An arginine sits on a helix of small ribosomal subunit protein bS20 from the PVC group, with positively charged neighbors beside it and a nonpolar patch of methionine and leucine just along the chain. This surface is the target of a 94-residue minibinder.

Target sequence: MPNLKSAKKRVRQNEVRREGNLQVRTRVKSARRAMMEALTAGDTEQGAVALKVYHSVLDKAAKKGVLKKNTAIRRKTNATNQLRKLA

Starting binder: SEEIEELAEQFAELVEDEDGREMVRRLIRRMGEIFPDVGAAEMEEKLRRVAAMSPATFSVFAGILYEDMDPEEAGGYSAAEYHRALQEAVRRRQ

Folding the sequences together gives this model.
């Protein structure tokens, strides 16, 4: 029979993991928002800066398992290709 | 939010074509997801700026928003169709 210490440890570990995953998801959303704000303002230089941040955040999300590796690759490729169209 | 949903319906009602109305709803709802802290007044300002984009810039914006116009994400509509529908709504709201 599992004891109460083991069950409490698992609950605490799940809470830390959930909070860390939420932070990563928030960083992905924030980086994407920054690209959208730059485009809405007509600021292509800021858009390019935001793209580099977006790539980094997607790589970190894939490393932490928050985002599937293939999804991260597809989103990086799409954002890069789209922003190159403005060059 | 209820404020963004109301804005989406107000803009959509200005578009004559049913597909255009759906595109306007989808776009405003998706922008509300990207900007969840933005109220109706600020969202309307963003929508006017988005409508005023060149076709090339809007195509980039929509492609990022809808993952290269993935049919499941974009509902099977093109970036140009979204742009025209939003421009119709913005024009008639003025």
């Amino acid at each position: 029979m599992p004891n109460l210490k083991s069950a409490k440890k698992r609950v605490r570990q799940n809470e830390v993991r959930r909070e860390g995953n939420l932070q990563v998801r928030t960083r992905v959303k924030s980086a994407r928002r920054a690209m959208m704000e730059a485009l809405t303002a007509g600021d292509t230089e800021q858009g390019a800066v935001a793209l580099k941040v977006y790539h980094s955040v997607l790589d970190k999300a894939a490393k932490k398992g928050v985002l599937k590796k293939n999804t991260a690759i597809r989103r990086k490729t799409n954002a890069t290709n789209q922003l190159r169209k403005l060059a | 939010s209820e404020e963004i949903e109301e804005l989406a319906e107000q803009f959509a009602e200005l578009v004559e074509d049913e597909d255009g109305r759906e595109m306007v709803r989808r776009l405003i709802r998706r922008m509300g997801e990207i900007f969840p802290d933005v109220g109706a007044a600020e969202m309307e300002e963003k929508l006017r700026r988005v409508a005023a984009m060149s076709p090339a810039t809007f195509s980039v914006f929509a492609g990022i928003l809808y993952e290269d116009m993935d049919p499941e994400e974009a509902g099977g509509y093109s970036a140009a169709e979204y742009h025209r529908a939003l421009q119709e709504a913005v024009r008639r709201r003025q």

However believable they seem, the structures and binding effects described here are computed, and none has been measured. The binder approaches mainly with its fourth helix, the end of its second helix and the loop after each. Every design mutates the current lead, the best binder so far.

The first design, K46L+F61Y, is favored by the calculation and becomes the current lead. In the third helix, Lys46 only grazes target Glu37 and Thr40, whereas leucine rests against Thr40. In the fourth, Tyr61 keeps an aromatic ring on target Met36 and Leu39. Binder Glu67 also trades its salt bridge with target Arg75 for hydrogen bonds to target Tyr54 and Asn78. Either mutation could be responsible for the gain.

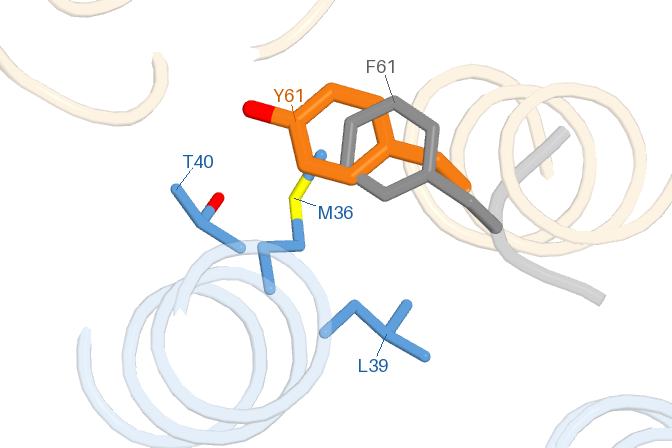
F61Y near target Met36, Leu39 and Thr40, with the old side chain gray, the new one orange and target residues blue. Throughout, dashed lines are the polar contacts of just the one model drawn; the text counts only contacts that most of the models share.

The calculation disfavors I34Q+E67Q. At the end of the second helix, Ile34 lies against target Arg33, while glutamine instead hydrogen-bonds to target Arg32, the arginine introduced above. In the fourth helix, Gln67 keeps the bond to target Tyr54 but loses the one to Asn78. Removing a negative charge beside this basic surface may be costly, as may the lost packing.

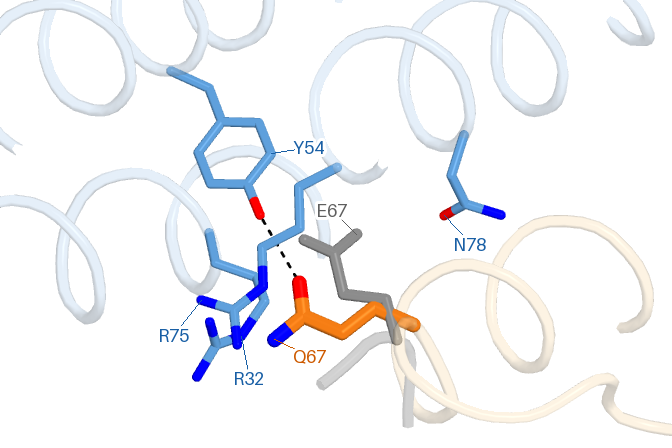
E67Q with target Arg32, Tyr54, Arg75 and Asn78.

I64S+D68R is strongly disfavored. In the current lead, Ile64 of the fourth helix nestles among target Arg32, Met36, Gln82 and Leu83, and Asp68 in the following loop pairs with target Arg32 and Arg75. The mutant cannot be placed reliably on the target. Plausibly, serine leaves a nonpolar hollow unfilled while arginine turns attraction into repulsion.

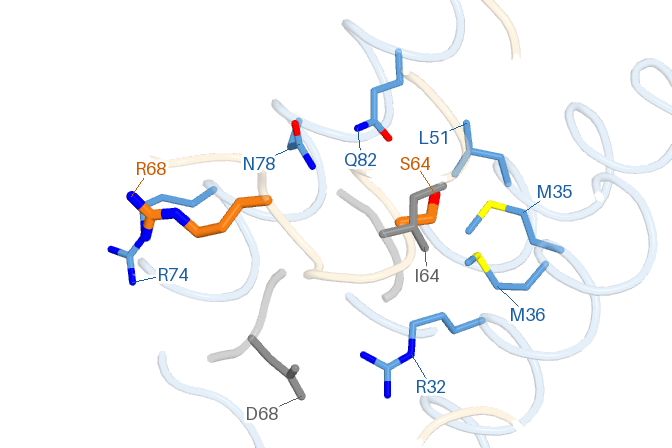
I64S+D68R with target residues including Arg32, Met36 and Gln82.

On its own, F35A is disfavored by the calculation. Phe35, in the loop after the second helix, lies across target Arg33 and Glu37, and alanine reaches only Arg33. Charged side chains have nonpolar stems, and a broad ring probably covers them better than a methyl group can.

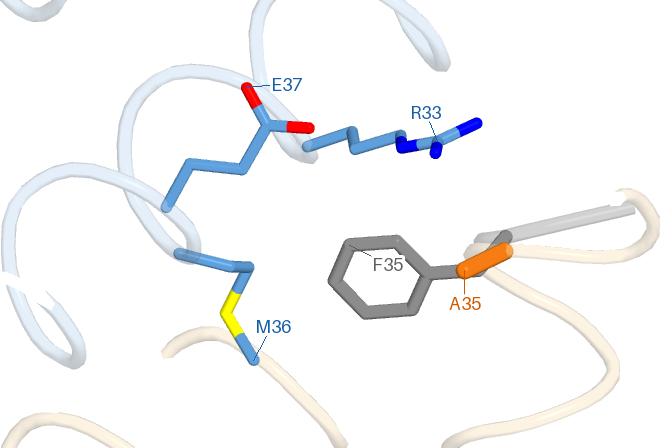
F35A beside target Arg33, Met36 and Glu37.

With R30K+E67R, the design is strongly disfavored. Lysine keeps the second helix's positive charge at a position close to target Arg32. Arginine reverses the charge of Glu67, which hydrogen-bonds to target Tyr54 and Asn78 and touches Arg75. No dependable bound arrangement emerges. The reversal seems the likelier cause, though the pair does not isolate it.

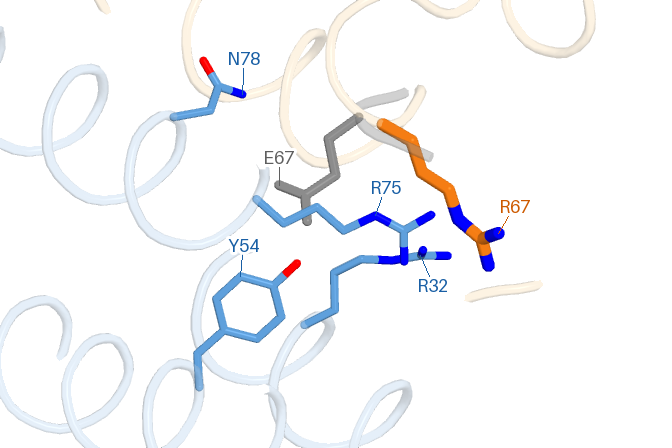
E67R among target Arg32, Tyr54, Arg75 and Asn78.

The calculation strongly disfavors Y61W+E67D. Trp61 keeps tyrosine's contacts with target Met36 and Leu39 and adds a hydrogen bond to Thr40. Asp67 exchanges the bonds to target Tyr54 and Asn78 for salt bridges with Arg32 and Arg75, while binder Asp68 loses its own bridge to that Arg75. These contacts look reasonable and do not account for so large a setback.

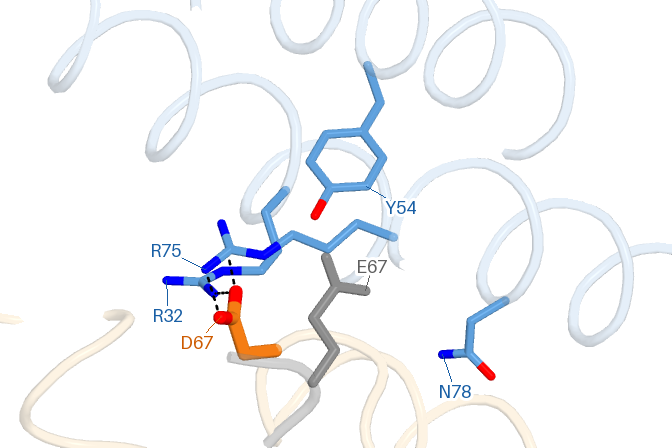
E67D with target Arg32, Tyr54, Arg75 and Asn78.

P36D is favored, and it joins K46L+F61Y in the current lead. Pro36, in the loop after the second helix, scarcely reaches target Arg33, but aspartate forms a salt bridge with target Lys29. Binder Phe35, Thr57 and Ile64 also pick up contacts with target Met36, Leu86 and Met35, respectively. The added charge suits this basic edge, and removing proline's constraint on the backbone may help the loop settle.

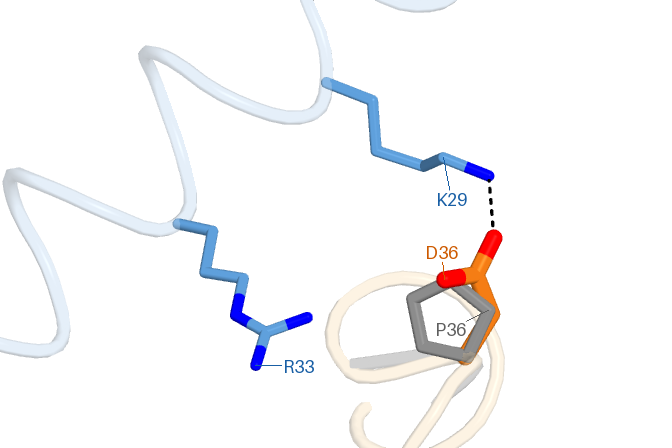
P36D near target Lys29 and Arg33.

Next comes I34E+E67Y, which the calculation disfavors. Ile34 now rests on target Lys29 and Arg33, and glutamate replaces that packing with a salt bridge to target Arg32. Tyr67 stays against target Arg75 but gives up the bridge to Arg32 and the bond to Tyr54 that Glu67 makes in the current lead. An acid at binder position 34 apparently cannot repay these combined losses.

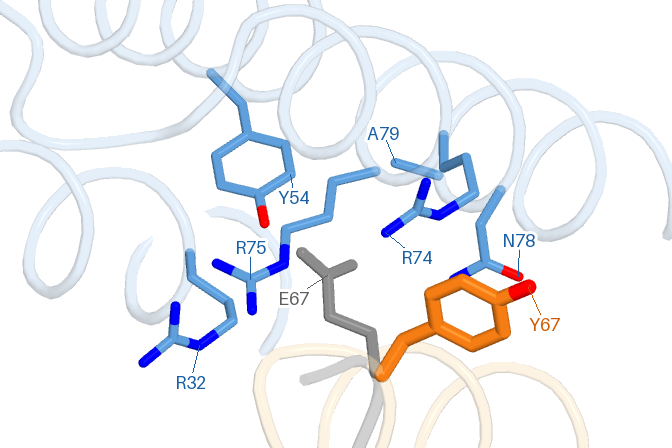
E67Y with target residues including Arg32, Tyr54 and Arg75.

D36E, which lengthens the loop's acid by one carbon, is disfavored. Both side chains form a salt bridge with target Lys29, so the contacts do not explain the difference. One possibility is that the more flexible glutamate costs more to hold in place.

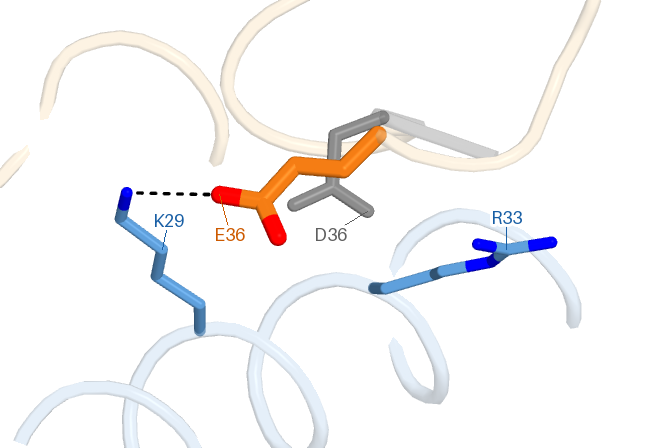
D36E beside target Lys29 and Arg33.

The calculation favors V60A+Y66F, and both fourth-helix mutations pass into the current lead. Val60 touches target Leu39, Gln82, Leu83, Lys85 and Leu86, and alanine retains Leu39, Gln82 and Lys85. Binder Ser59 gains a hydrogen bond to target Lys85, and binder Thr57 shifts from target Leu86 to Leu39. A smaller side chain may let the helix seat better. Neither ring at binder position 66 makes lasting contact with the target, although an indirect contribution is possible.

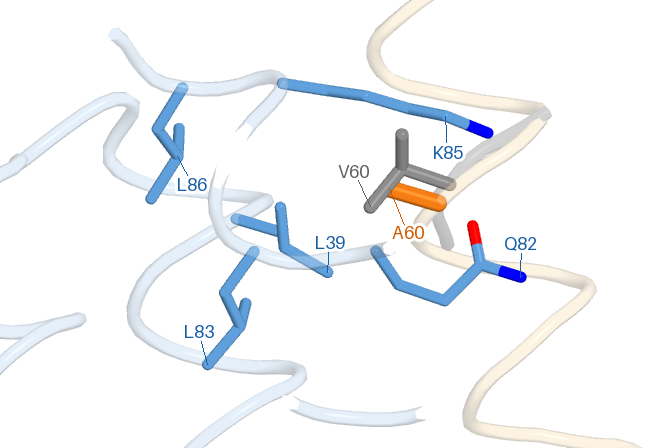
V60A among target Leu39, Gln82, Leu83, Lys85 and Leu86.

A60V+Y61F, restoring two starting residues, is strongly disfavored. Valine regains target Leu83 and Leu86, and Phe61 touches target Thr40 as well as Met36 and Leu39. However, binder Ser59 loses its bond to target Lys85, and binder Arg49 and Thr57 lose packing. A side chain can thus touch more of the target while its neighbors touch less. The shares of the added bulk and the missing hydroxyl cannot be separated here.

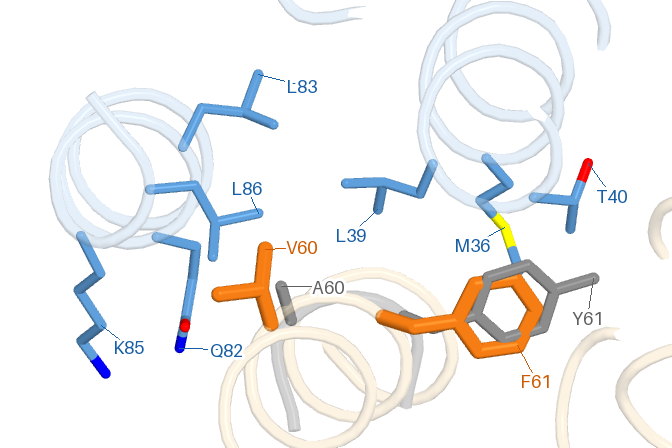
A60V+Y61F with target residues including Met36, Leu39, Gln82 and Lys85.

Taken alone, E67D leaves the calculation essentially indifferent, so the current lead keeps glutamate. Aspartate preserves the salt bridge to target Arg32 and the contact with Arg75, but drops the bond to Tyr54. Charge therefore seems to matter more than that bond. This also casts suspicion on tryptophan in Y61W+E67D, though the surrounding binder has since changed.

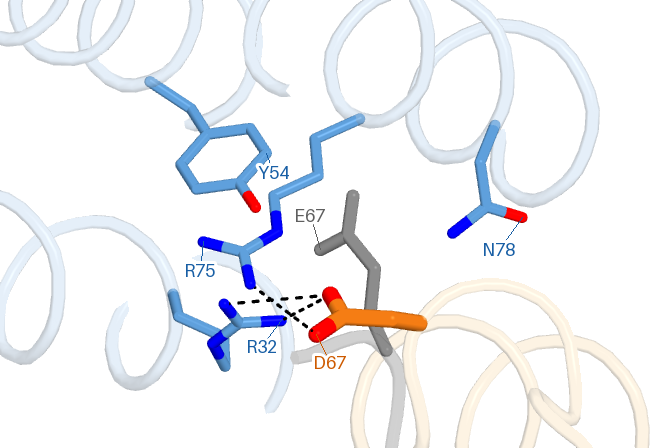
E67D near target Arg32, Tyr54, Arg75 and Asn78.

The pair F35T+R49Y is strongly disfavored by the calculation. Phe35 covers target Arg33 and Met36, whereas threonine reaches only Arg33. In the third helix, Tyr49 rests on target Thr40 just as arginine does. Losing the ring fits the F35A result, but R49Y may add a cost of its own.

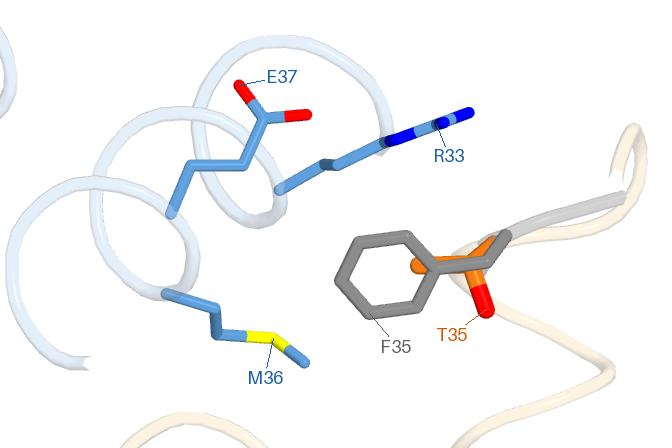
F35T beside target Arg33, Met36 and Glu37.

Y61D+I64W comes out strongly disfavored. Binder Tyr61 and Ile64 together cover target Met35, Met36 and Leu39, and the backbone of Ile64 hydrogen-bonds to target Arg32. The mutant has no trustworthy docked structure. A charge facing this greasy patch and an oversized ring in a snug space are both plausible causes.

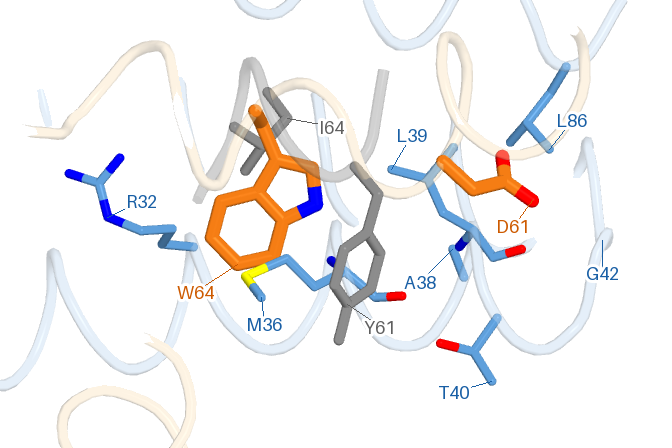
Y61D+I64W laid onto the current lead's pose, near target Arg32, Met36, Leu39 and Thr40.

The calculation disfavors F35Q. Glutamine keeps the contact with target Arg33 but not Met36, and binder Ile64 loses its backbone bond to target Arg32. Like alanine and threonine, it covers less of the target than phenylalanine, suggesting that the broad nonpolar ring is what suits this loop position.

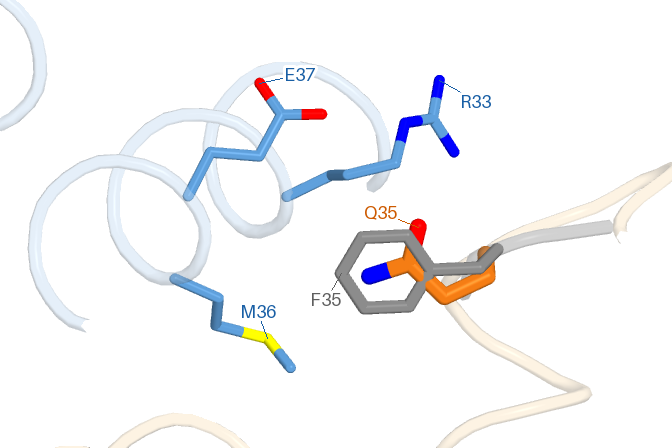
F35Q with target Arg33, Met36 and Glu37.

S78T is neither favored nor disfavored, and serine stays. Neither residue at this binder loop position engages the target consistently, so an extra methyl group presumably has little to act on.

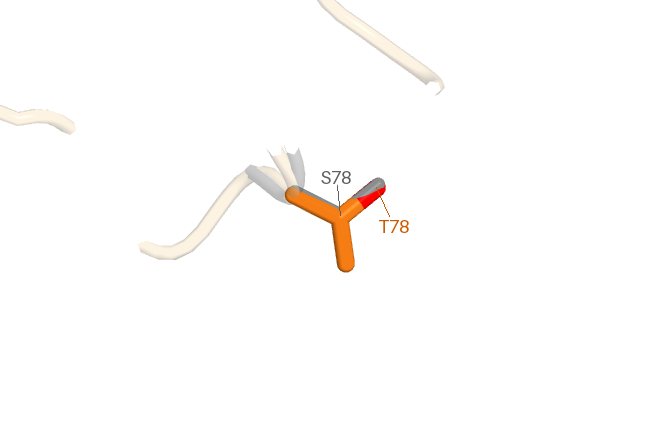
S78T, with no target residue near enough to draw.

A60L is strongly disfavored by the calculation. Leucine still touches target Leu39 and Gln82, but both it and binder Ser59 lose hold of target Lys85. Farther away, binder Ile34 and Asp36 part from target Lys29. This single mutation supports the inference that bulk at position 60 disturbs the seating of the whole binder.

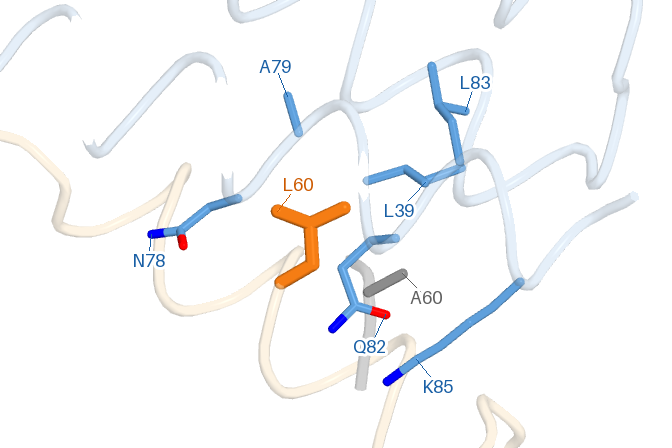
A60L among target residues including Leu39, Gln82 and Lys85.

The best design overall is P36D+K46L+V60A+F61Y+Y66F, which the calculation strongly favors over the start and whose interface is predicted with confidence.

Final binder: SEEIEELAEQFAELVEDEDGREMVRRLIRRMGEIFDDVGAAEMEELLRRVAAMSPATFSAYAGILFEDMDPEEAGGYSAAEYHRALQEAVRRRQ

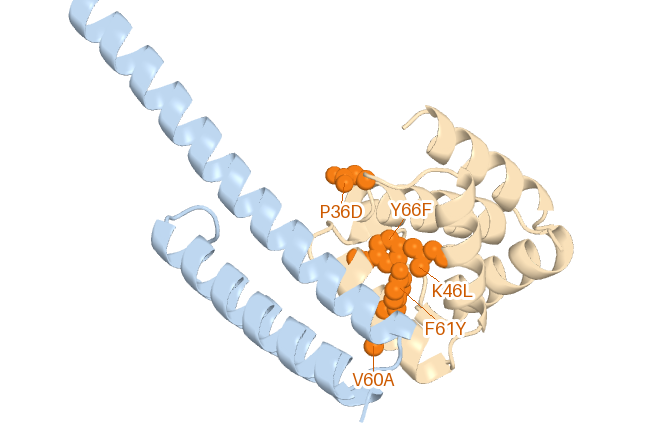
The final complex, with the target pale blue, the binder pale orange and side chains that differ from the start as orange spheres.

Against this target, the predictions favor a nonpolar center flanked by acids. On the binder's fourth helix, that means a small alanine at 60, tyrosine at 61 over target Met36 and Leu39, and isoleucine at 64 against target Arg32, Met35 and Met36, with binder Ser59 able to reach target Lys85. The second helix and its loop do best with nonpolar Ile34 and aromatic Phe35 along target Arg33.

Around this center, the favored binder has Asp36 facing target Lys29, Asp37 facing target Arg33, and Asp68 with either acid at 67 facing target Arg32. The predictions argue against enlarging binder position 60, removing the ring at 35 or lengthening the acid at 36. On the less direct evidence of paired mutations, they also discourage tryptophan or aspartate at 61, serine or tryptophan at 64, polar replacements at 34, and any loss of negative charge at 67 or 68, above all its reversal.